Designing a minibinder against Colletotrichum cutinase

The binder covered a largely hydrophobic surface on cutinase from the Colletotrichum orbiculare species complex, made up of a beta-strand edge and the helices beside it.

Target sequence: MKACVFLLAASTALAAPLESVGMALRSDLGSFPLAELEEYYKTAYSIKPSNVDSLHPTISKRQYSGDTFNQLTDGTPCRKVTLIYARGTTQDGNVGDAASEGPTFFNALAARIGASNLAVQGVDYAANIFGFLAGGDAAGSTTMANLVSRAASQCPNTKIVLSGYSQGGQLVHNAAAKLTTALINRISADL

Starting binder, 64 residues: MDLIIVEFGVFDPDDERWKRDLESNPNIKVLDVSDGDAPPYYLSDDDLDDDAMQEVYDVIESEL

Predicted complex (target, then binder):
Amino acid sequence: MKACVFLLAASTALAAPLESVGMALRSDLGSFPLAELEEYYKTAYSIKPSNVDSLHPTISKRQYSGDTFNQLTDGTPCRKVTLIYARGTTQDGNVGDAASEGPTFFNALAARIGASNLAVQGVDYAANIFGFLAGGDAAGSTTMANLVSRAASQCPNTKIVLSGYSQGGQLVHNAAAKLTTALINRISADL
Amino acid sequence: MDLIIVEFGVFDPDDERWKRDLESNPNIKVLDVSDGDAPPYYLSDDDLDDDAMQEVYDVIESEL
Repeated sequence: MKACVFLLAASTALAAPLESVGMALRSDLGSFPLAELEEYYKTAYSIKPSNVDSLHPTISKRQYSGDTFNQLTDGTPCRKVTLIYARGTTQDGNVGDAASEGPTFFNALAARIGASNLAVQGVDYAANIFGFLAGGDAAGSTTMANLVSRAASQCPNTKIVLSGYSQGGQLVHNAAAKLTTALINRISADL
Repeated sequence: MDLIIVEFGVFDPDDERWKRDLESNPNIKVLDVSDGDAPPYYLSDDDLDDDAMQEVYDVIESEL
């Protein structure tokens, strides 16, 4: 369980002065292949969409061509499906760029159900390696759970889809645990 | 069905228990689109099952 030892070291680092922790973590991360991972993701996502996007301004049928969407919180009217999505580690915006897993999923879904029936809300969170190694960013996990509760309250007839990629998937698991507790309490209150 | 959870990766510990606990509520459904062998810490596009993704679209569409 090498990850447990690393997480304990990070926990111990939280007990130390923050600047001390930051320097130690930067030193450890210096041996971790962050630059290669970032280049891999840039290469994987920059090959298709930026070239296609420059050709697509006149065929803007793809609703999710950016990296940031806030259709639950920005005044968009309630739609039949509300998708709350957390991007992966190092991805841009709150859903990742247009070639990433999120927008690829949203655009395919919008094509199937109609773009006017889908509202997408990204989860604003740091999406860094430290959150990933800790089992999902804690603040992001809470934000995701709160967005689900907001969707249920603000849009009582919407179907809520909860999803995430990589660390975003860790946020889904963490948020679902919080939501299970809230659902149990709500059922008990009705009895 | 009020909540659909779409998993884009294998989430290792107690995933079957986690899914079972959630789906004990009839308003919750969990859909897993990973190929089952992908590590939970480092996913790529190759880790997604295309047939499972079509089922996700079908399930969501059926809720309209």

At the start, the binder's first strand made backbone hydrogen bonds to target Ile160, Leu162 and Ser163, while its third helix lay against target Phe105, Leu109 and Arg112. All structures and changes in binding were computed, not measured. Each mutant was made from the best design so far, the incumbent, and compared with it.

1. The binder bearing Phe8 to Leu and Tyr57 to Phe was predicted to stick to the target better than the starting design. In its loop, Leu8 kept the packing against target Tyr85, Phe105 and Tyr165, reached Glu101 and made a backbone hydrogen bond with Gly164. Phe57, in the third helix, kept all of tyrosine's partners, suggesting that the hydroxyl was dispensable. The pose shifted, and both replacements were carried forward, their separate contributions unknown.

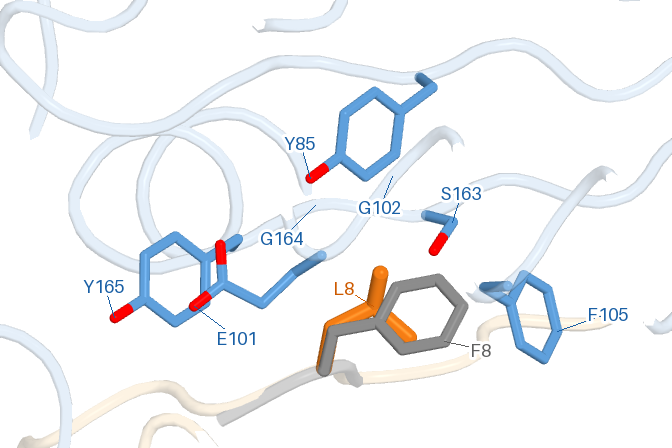
Phe8 to Leu near target Tyr85, Phe105 and Tyr165, with the old binder laid onto the new pose, the old side chain gray, the new orange and target residues blue. Only one of the repeated predictions is pictured each time, with dashes for its possible hydrogen bonds; a bond that most other predictions lack is treated as absent in the text.

2. In the mutant with Ile5 to Asn and Leu43 to Phe, predicted recognition of the target was far poorer than in the incumbent. Strand residue Ile5 had rested on target Val172, whereas loop residue Leu43 had no consistent partner. The mutant could not be placed reliably, so a penalty for putting a polar amide against valine is only an inference.

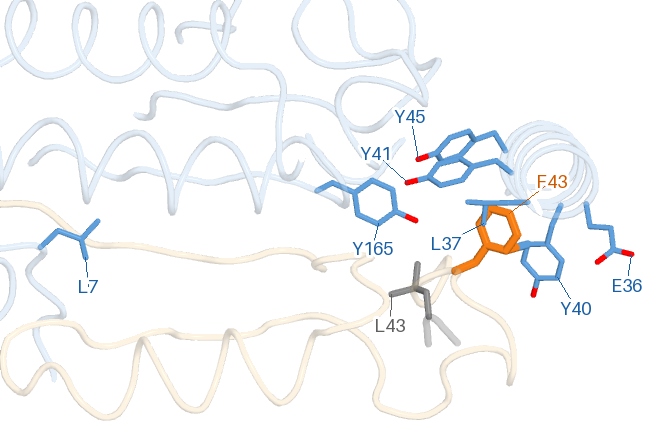
Leu43 to Phe, with target Tyr40, Tyr41, Tyr45 and Tyr165.

3. Ser44 to Val with Asp46 to Val was expected to weaken the complex. Neither original residue, where a loop entered the second helix, had held steadily to the target. In a shifted pose, Val44 grazed target Tyr165 and Val46 lay against target Glu101. These added contacts did not explain the setback.

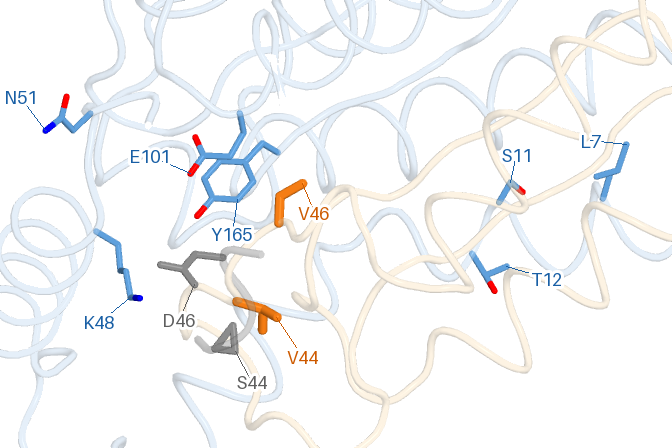
Ser44 to Val and Asp46 to Val, with target Glu101 and Tyr165.

4. The binder bearing Asp2 to Ile and Val10 to Ile was modelled as sticking less well than the incumbent. Both positions lay in loops, where Asp2 had brushed target Lys159 and Ile160, and Val10 had sat against target Gly169. An extra carbon may have crowded that close approach, but there was no dependable pose to confirm it.

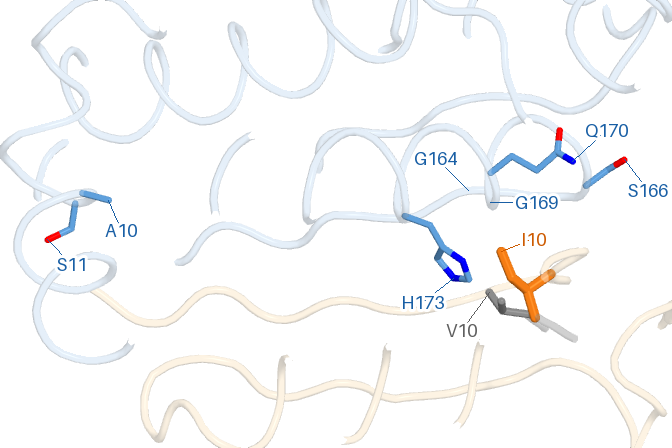
Val10 to Ile, with target Ser166, Gly169 and Gln170.

5. With Phe11 to Pro and Leu64 to Ile, predicted recognition improved over the incumbent. Phe11 had lacked a regular partner, but Pro11 nestled against target Phe132, Ser166 and Gln170. Proline restricts the backbone and may have held this loop in a suitable shape. Terminal Ile64 retained target Lys80 and Ile113 and added Asn117. As the pose moved, binder Leu43 and Asp45 also gained hydrogen bonds to target His56. This mutant became the incumbent.

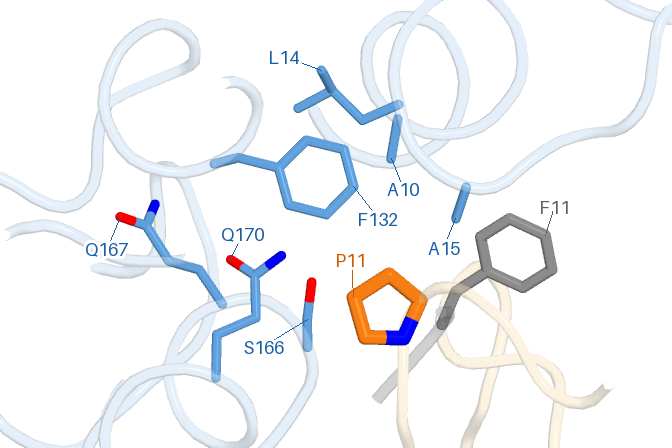
Phe11 to Pro, with target Phe132, Ser166 and Gln170.

6. Val6 to Ala with Ile60 to Trp was expected to weaken the complex greatly. Strand residue Val6 had pressed against target Phe105, and Ile60 in the third helix had fitted among target Val81, Leu109 and Val161. No trustworthy pose emerged. Alanine may have left a cavity, tryptophan may have overfilled its site, or both.

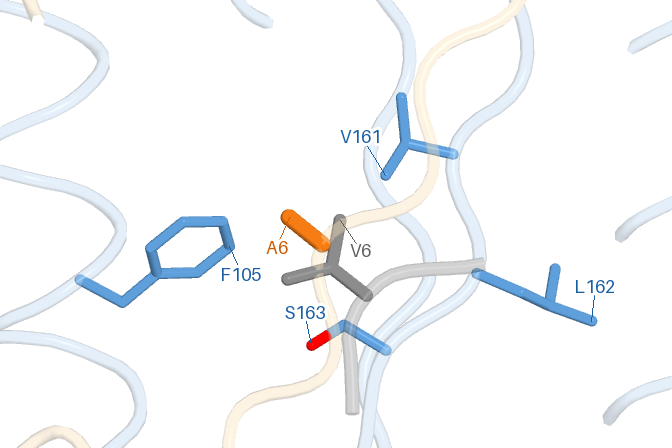
Val6 to Ala, laid onto the earlier pose, with target Phe105 and Val161.

7. The binder bearing Pro11 to Ser and Leu43 to Phe was predicted to hold the target less well than the incumbent. Ser11 gave up proline's packing and only skimmed target Ser166 and His173. Leu43 had lain against target Glu101, Thr104 and Phe105, with a backbone hydrogen bond to His56. In the altered pose, Phe43 instead met target Tyr41, Tyr45 and Thr89. The new contacts apparently failed to make up for those lost in the two loops.

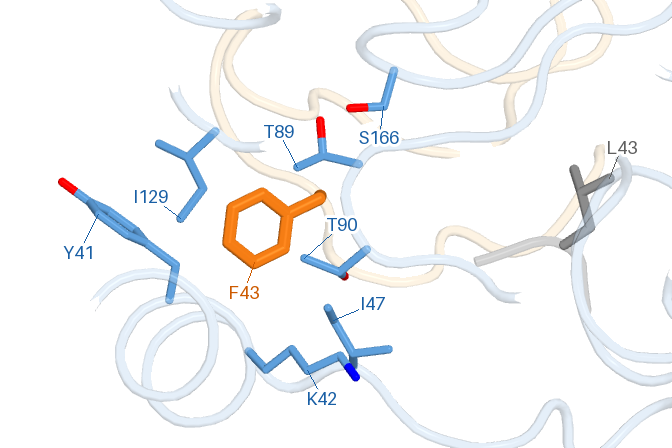
Leu43 to Phe, the old binder laid onto the new pose, with target Tyr41 and Thr89.

8. In the mutant with Ile5 to Phe and Phe57 to Glu, computed recognition was far poorer than in the incumbent. Ile5 had contacted target Val172, and Phe57 had covered target Phe105, Ala108, Leu109 and Arg112. Glutamate can pair with arginine, but burying its charge on this mostly nonpolar patch was probably costly. Without a reliable pose, the bulkier ring on the strand remained another possible cause.

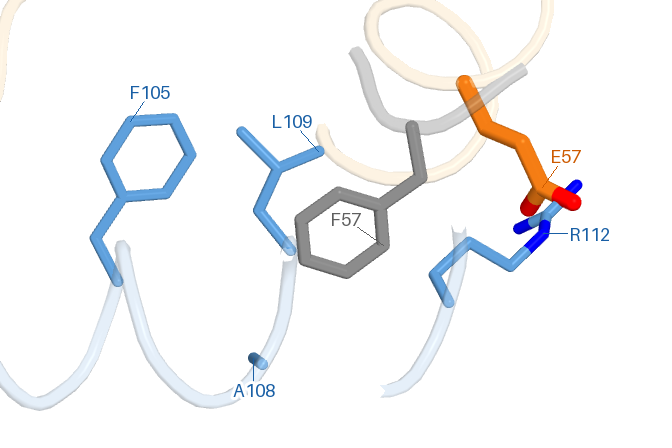
Phe57 to Glu, laid onto the earlier pose, with target Phe105, Leu109 and Arg112.

9. Leu43 to Ala with Glu63 to Phe was expected to loosen the complex. Ala43 lost leucine's contacts and lightly touched target Tyr45 and Ser46 as the binder repositioned. In the third helix, Phe63 still leaned on target Lys159 but could not reproduce glutamate's salt bridge to it. Either the reduced packing or the lost charge pair could have mattered.

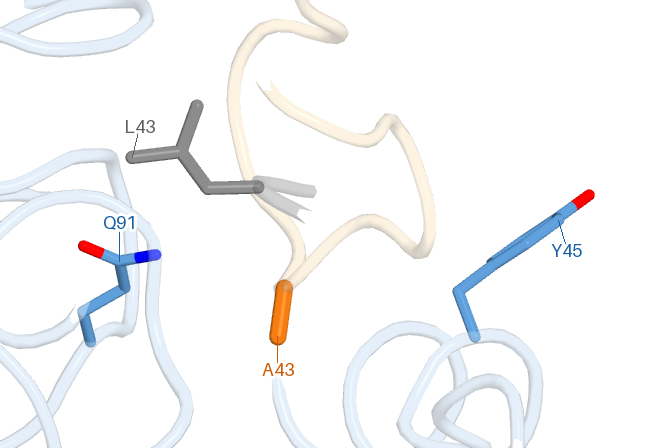
Leu43 to Ala, the old binder laid onto the new pose, with target Tyr45 and Gln91.

10. The binder bearing Met1 to Pro and Glu7 to Phe was predicted to stick better than the incumbent. Met1 had grazed target Lys159, and Pro1 found no lasting partner. On the strand, Glu7 had scarcely reached target Gly164 and Gly169, whereas Phe7 settled onto Gly169 and Val172. A ring plausibly suited this nonpolar surface better than a carboxylate, although it was not tested alone. The pose shifted and binder Leu43 lost its hydrogen bond to target His56. Both replacements were kept.

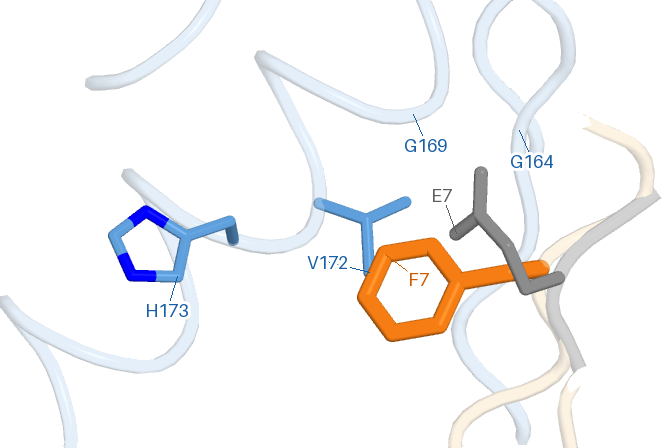
Glu7 to Phe, with target Gly169, Val172 and His173.

11. With Trp18 to Phe and Ala38 to Gly, predicted recognition fell below that of the incumbent. In the first helix, Trp18 had both packed against target His173 and made a backbone hydrogen bond to it. Phe18 touched target His173, Ala176 and Ala177 but lacked that bond. Loop position 38 had no stable contact in either form, yet neighbouring Pro39 lost target Tyr165 and Ser166 in the changed pose. The missing bond or a more flexible loop may have been responsible.

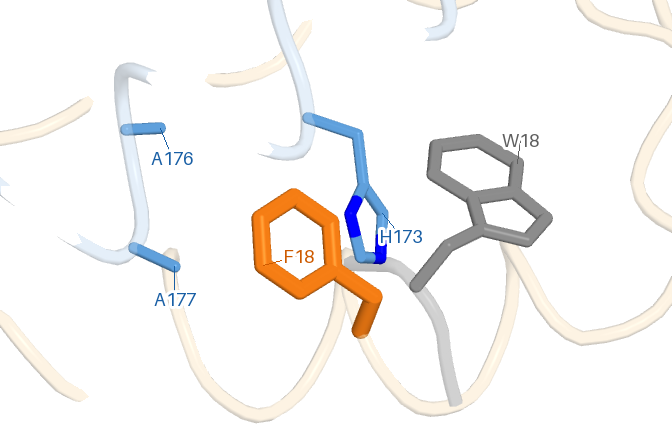
Trp18 to Phe, with target His173, Ala176 and Ala177.

12. Asp2 to His with Glu61 to Val was expected to weaken the complex. Position 2 merely exchanged a faint contact with target Ile160 for faint ones with Ser188 and Leu191. Glu61, in the third helix, had formed a salt bridge with target Arg112 and packed against Ile113, while the short, neutral valine hardly reached either. That loss seemed the likelier explanation.

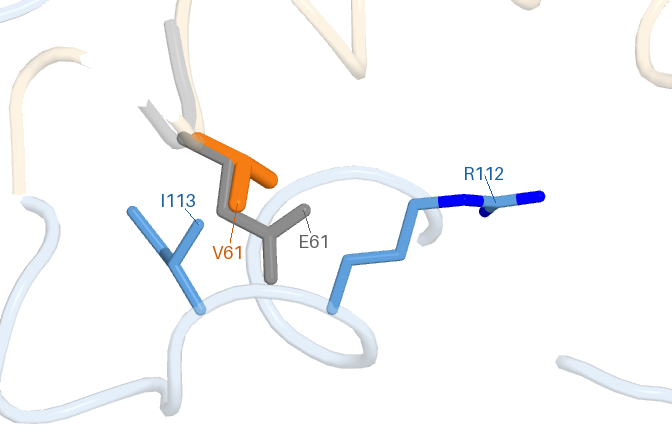
Glu61 to Val, with target Arg112 and Ile113.

13. The binder bearing Val6 to Ser and Ile64 to Leu was modelled as sticking far worse than the incumbent. Ser6 preserved the backbone hydrogen bonds to target Leu162, Ser163 and Gly164 but no longer packed against Phe105. Leu64, like isoleucine, contacted target Lys80 and Ile113. This suggested that strand pairing needed the support of a hydrophobic side chain at position 6, though the terminal replacement may have contributed.

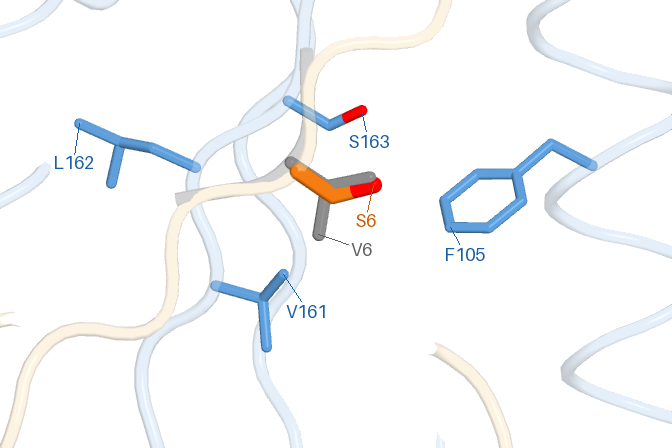
Val6 to Ser, with target Phe105, Leu162 and Ser163.

14. In the mutant with Leu8 to Ile and Asp21 to Glu, predicted recognition was far poorer than in the incumbent. Ile8 lost target Tyr85, while keeping leucine's other partners and adding a backbone hydrogen bond with Ser166. In the first helix, Glu21 lost aspartate's slight contact with target His173. Branching nearer the backbone may have spoiled the fit at position 8, but these modest changes did not fully explain so large a drop.

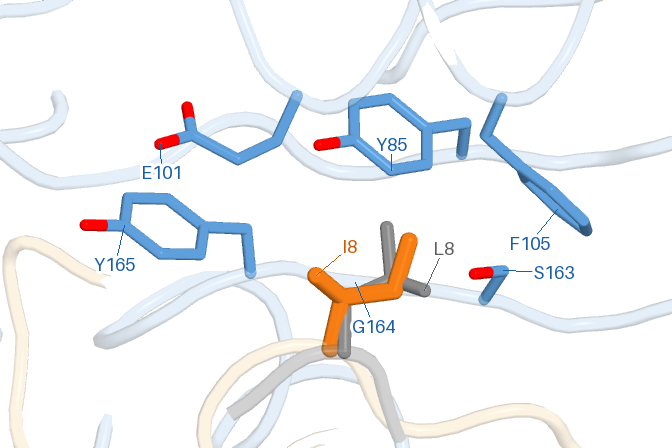
Leu8 to Ile, with target Tyr85, Phe105 and Tyr165.

15. Val6 to Arg with Phe57 to Met was expected to weaken the complex severely. Both original residues had pressed on target Phe105, one from the strand and one from the third helix. The mutant yielded no credible pose. Arginine was probably too long and too charged for valine's site, and flexible methionine may have been a poor substitute for a flat ring.

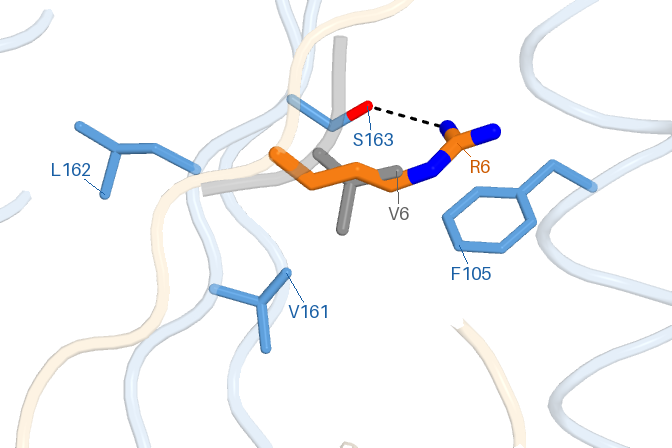
Val6 to Arg, with target Phe105 and Val161.

16. The binder bearing Leu8 to Phe and Gln54 to His was predicted to stick less well than the incumbent. Phe8 retained target Tyr85, Phe105, Gly164 and Tyr165 but lost Glu101. Nearby, binder Gly9 lost its backbone hydrogen bond with target Ser166, and binder Pro11 came away from target Phe132 and Ser166, suggesting that the ring disturbed the loop. In the third helix, His54 gave up only glutamine's glancing contact with target Arg112.

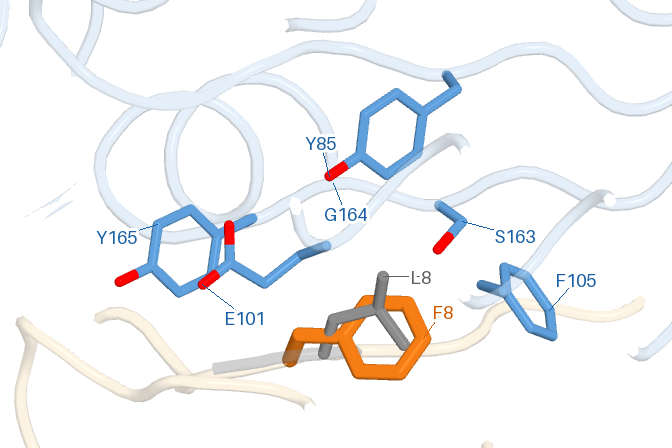
Leu8 to Phe, with target Tyr85, Glu101 and Phe105.

The best design was mutant 10, predicted to bind far better than the start, with a confidently modelled interface. It carried Met1 to Pro, Glu7 to Phe, Phe8 to Leu, Phe11 to Pro, Tyr57 to Phe and Leu64 to Ile.

Final sequence: PDLIIVFLGVPDPDDERWKRDLESNPNIKVLDVSDGDAPPYYLSDDDLDDDAMQEVFDVIESEI

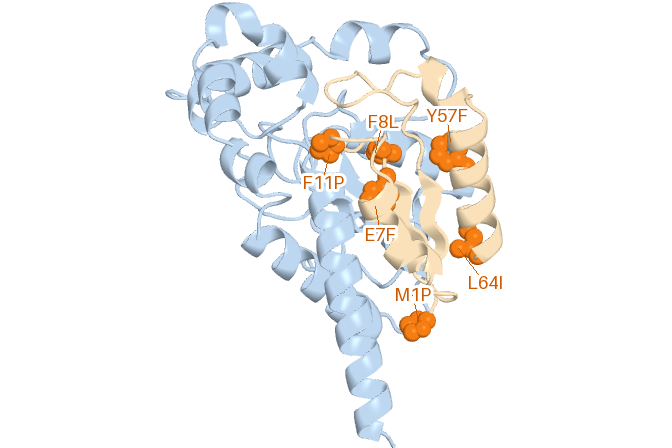
The final complex, with the target pale blue, the binder pale orange and side chains that differ from the start as orange spheres.

The predictions favored a binder strand and adjoining loop hydrogen bonded along target Ile160 to Ser166, supported by closely fitting nonpolar side chains. These were binder Val6 on target Phe105, binder Ile5 and Phe7 on target Val172, binder Leu8 reaching target Tyr85, and binder Pro11 beside target Phe132. In the third helix, they favored aromatic Phe57 and aliphatic Ile60 around target Leu109, with acidic residues at binder positions 61 and 63 pairing with target Arg112 and Lys159. Binder Trp18 and Leu43 also appeared worth keeping.

Because replacements came in pairs, each preference remained an inference. On that basis, the predictions favored avoiding a smaller, polar or charged residue at binder position 6, asparagine or phenylalanine at 5, isoleucine or phenylalanine at 8, loss of the ring at 57, great bulk at 60, and removal of the salt bridges bordering the hydrophobic patch.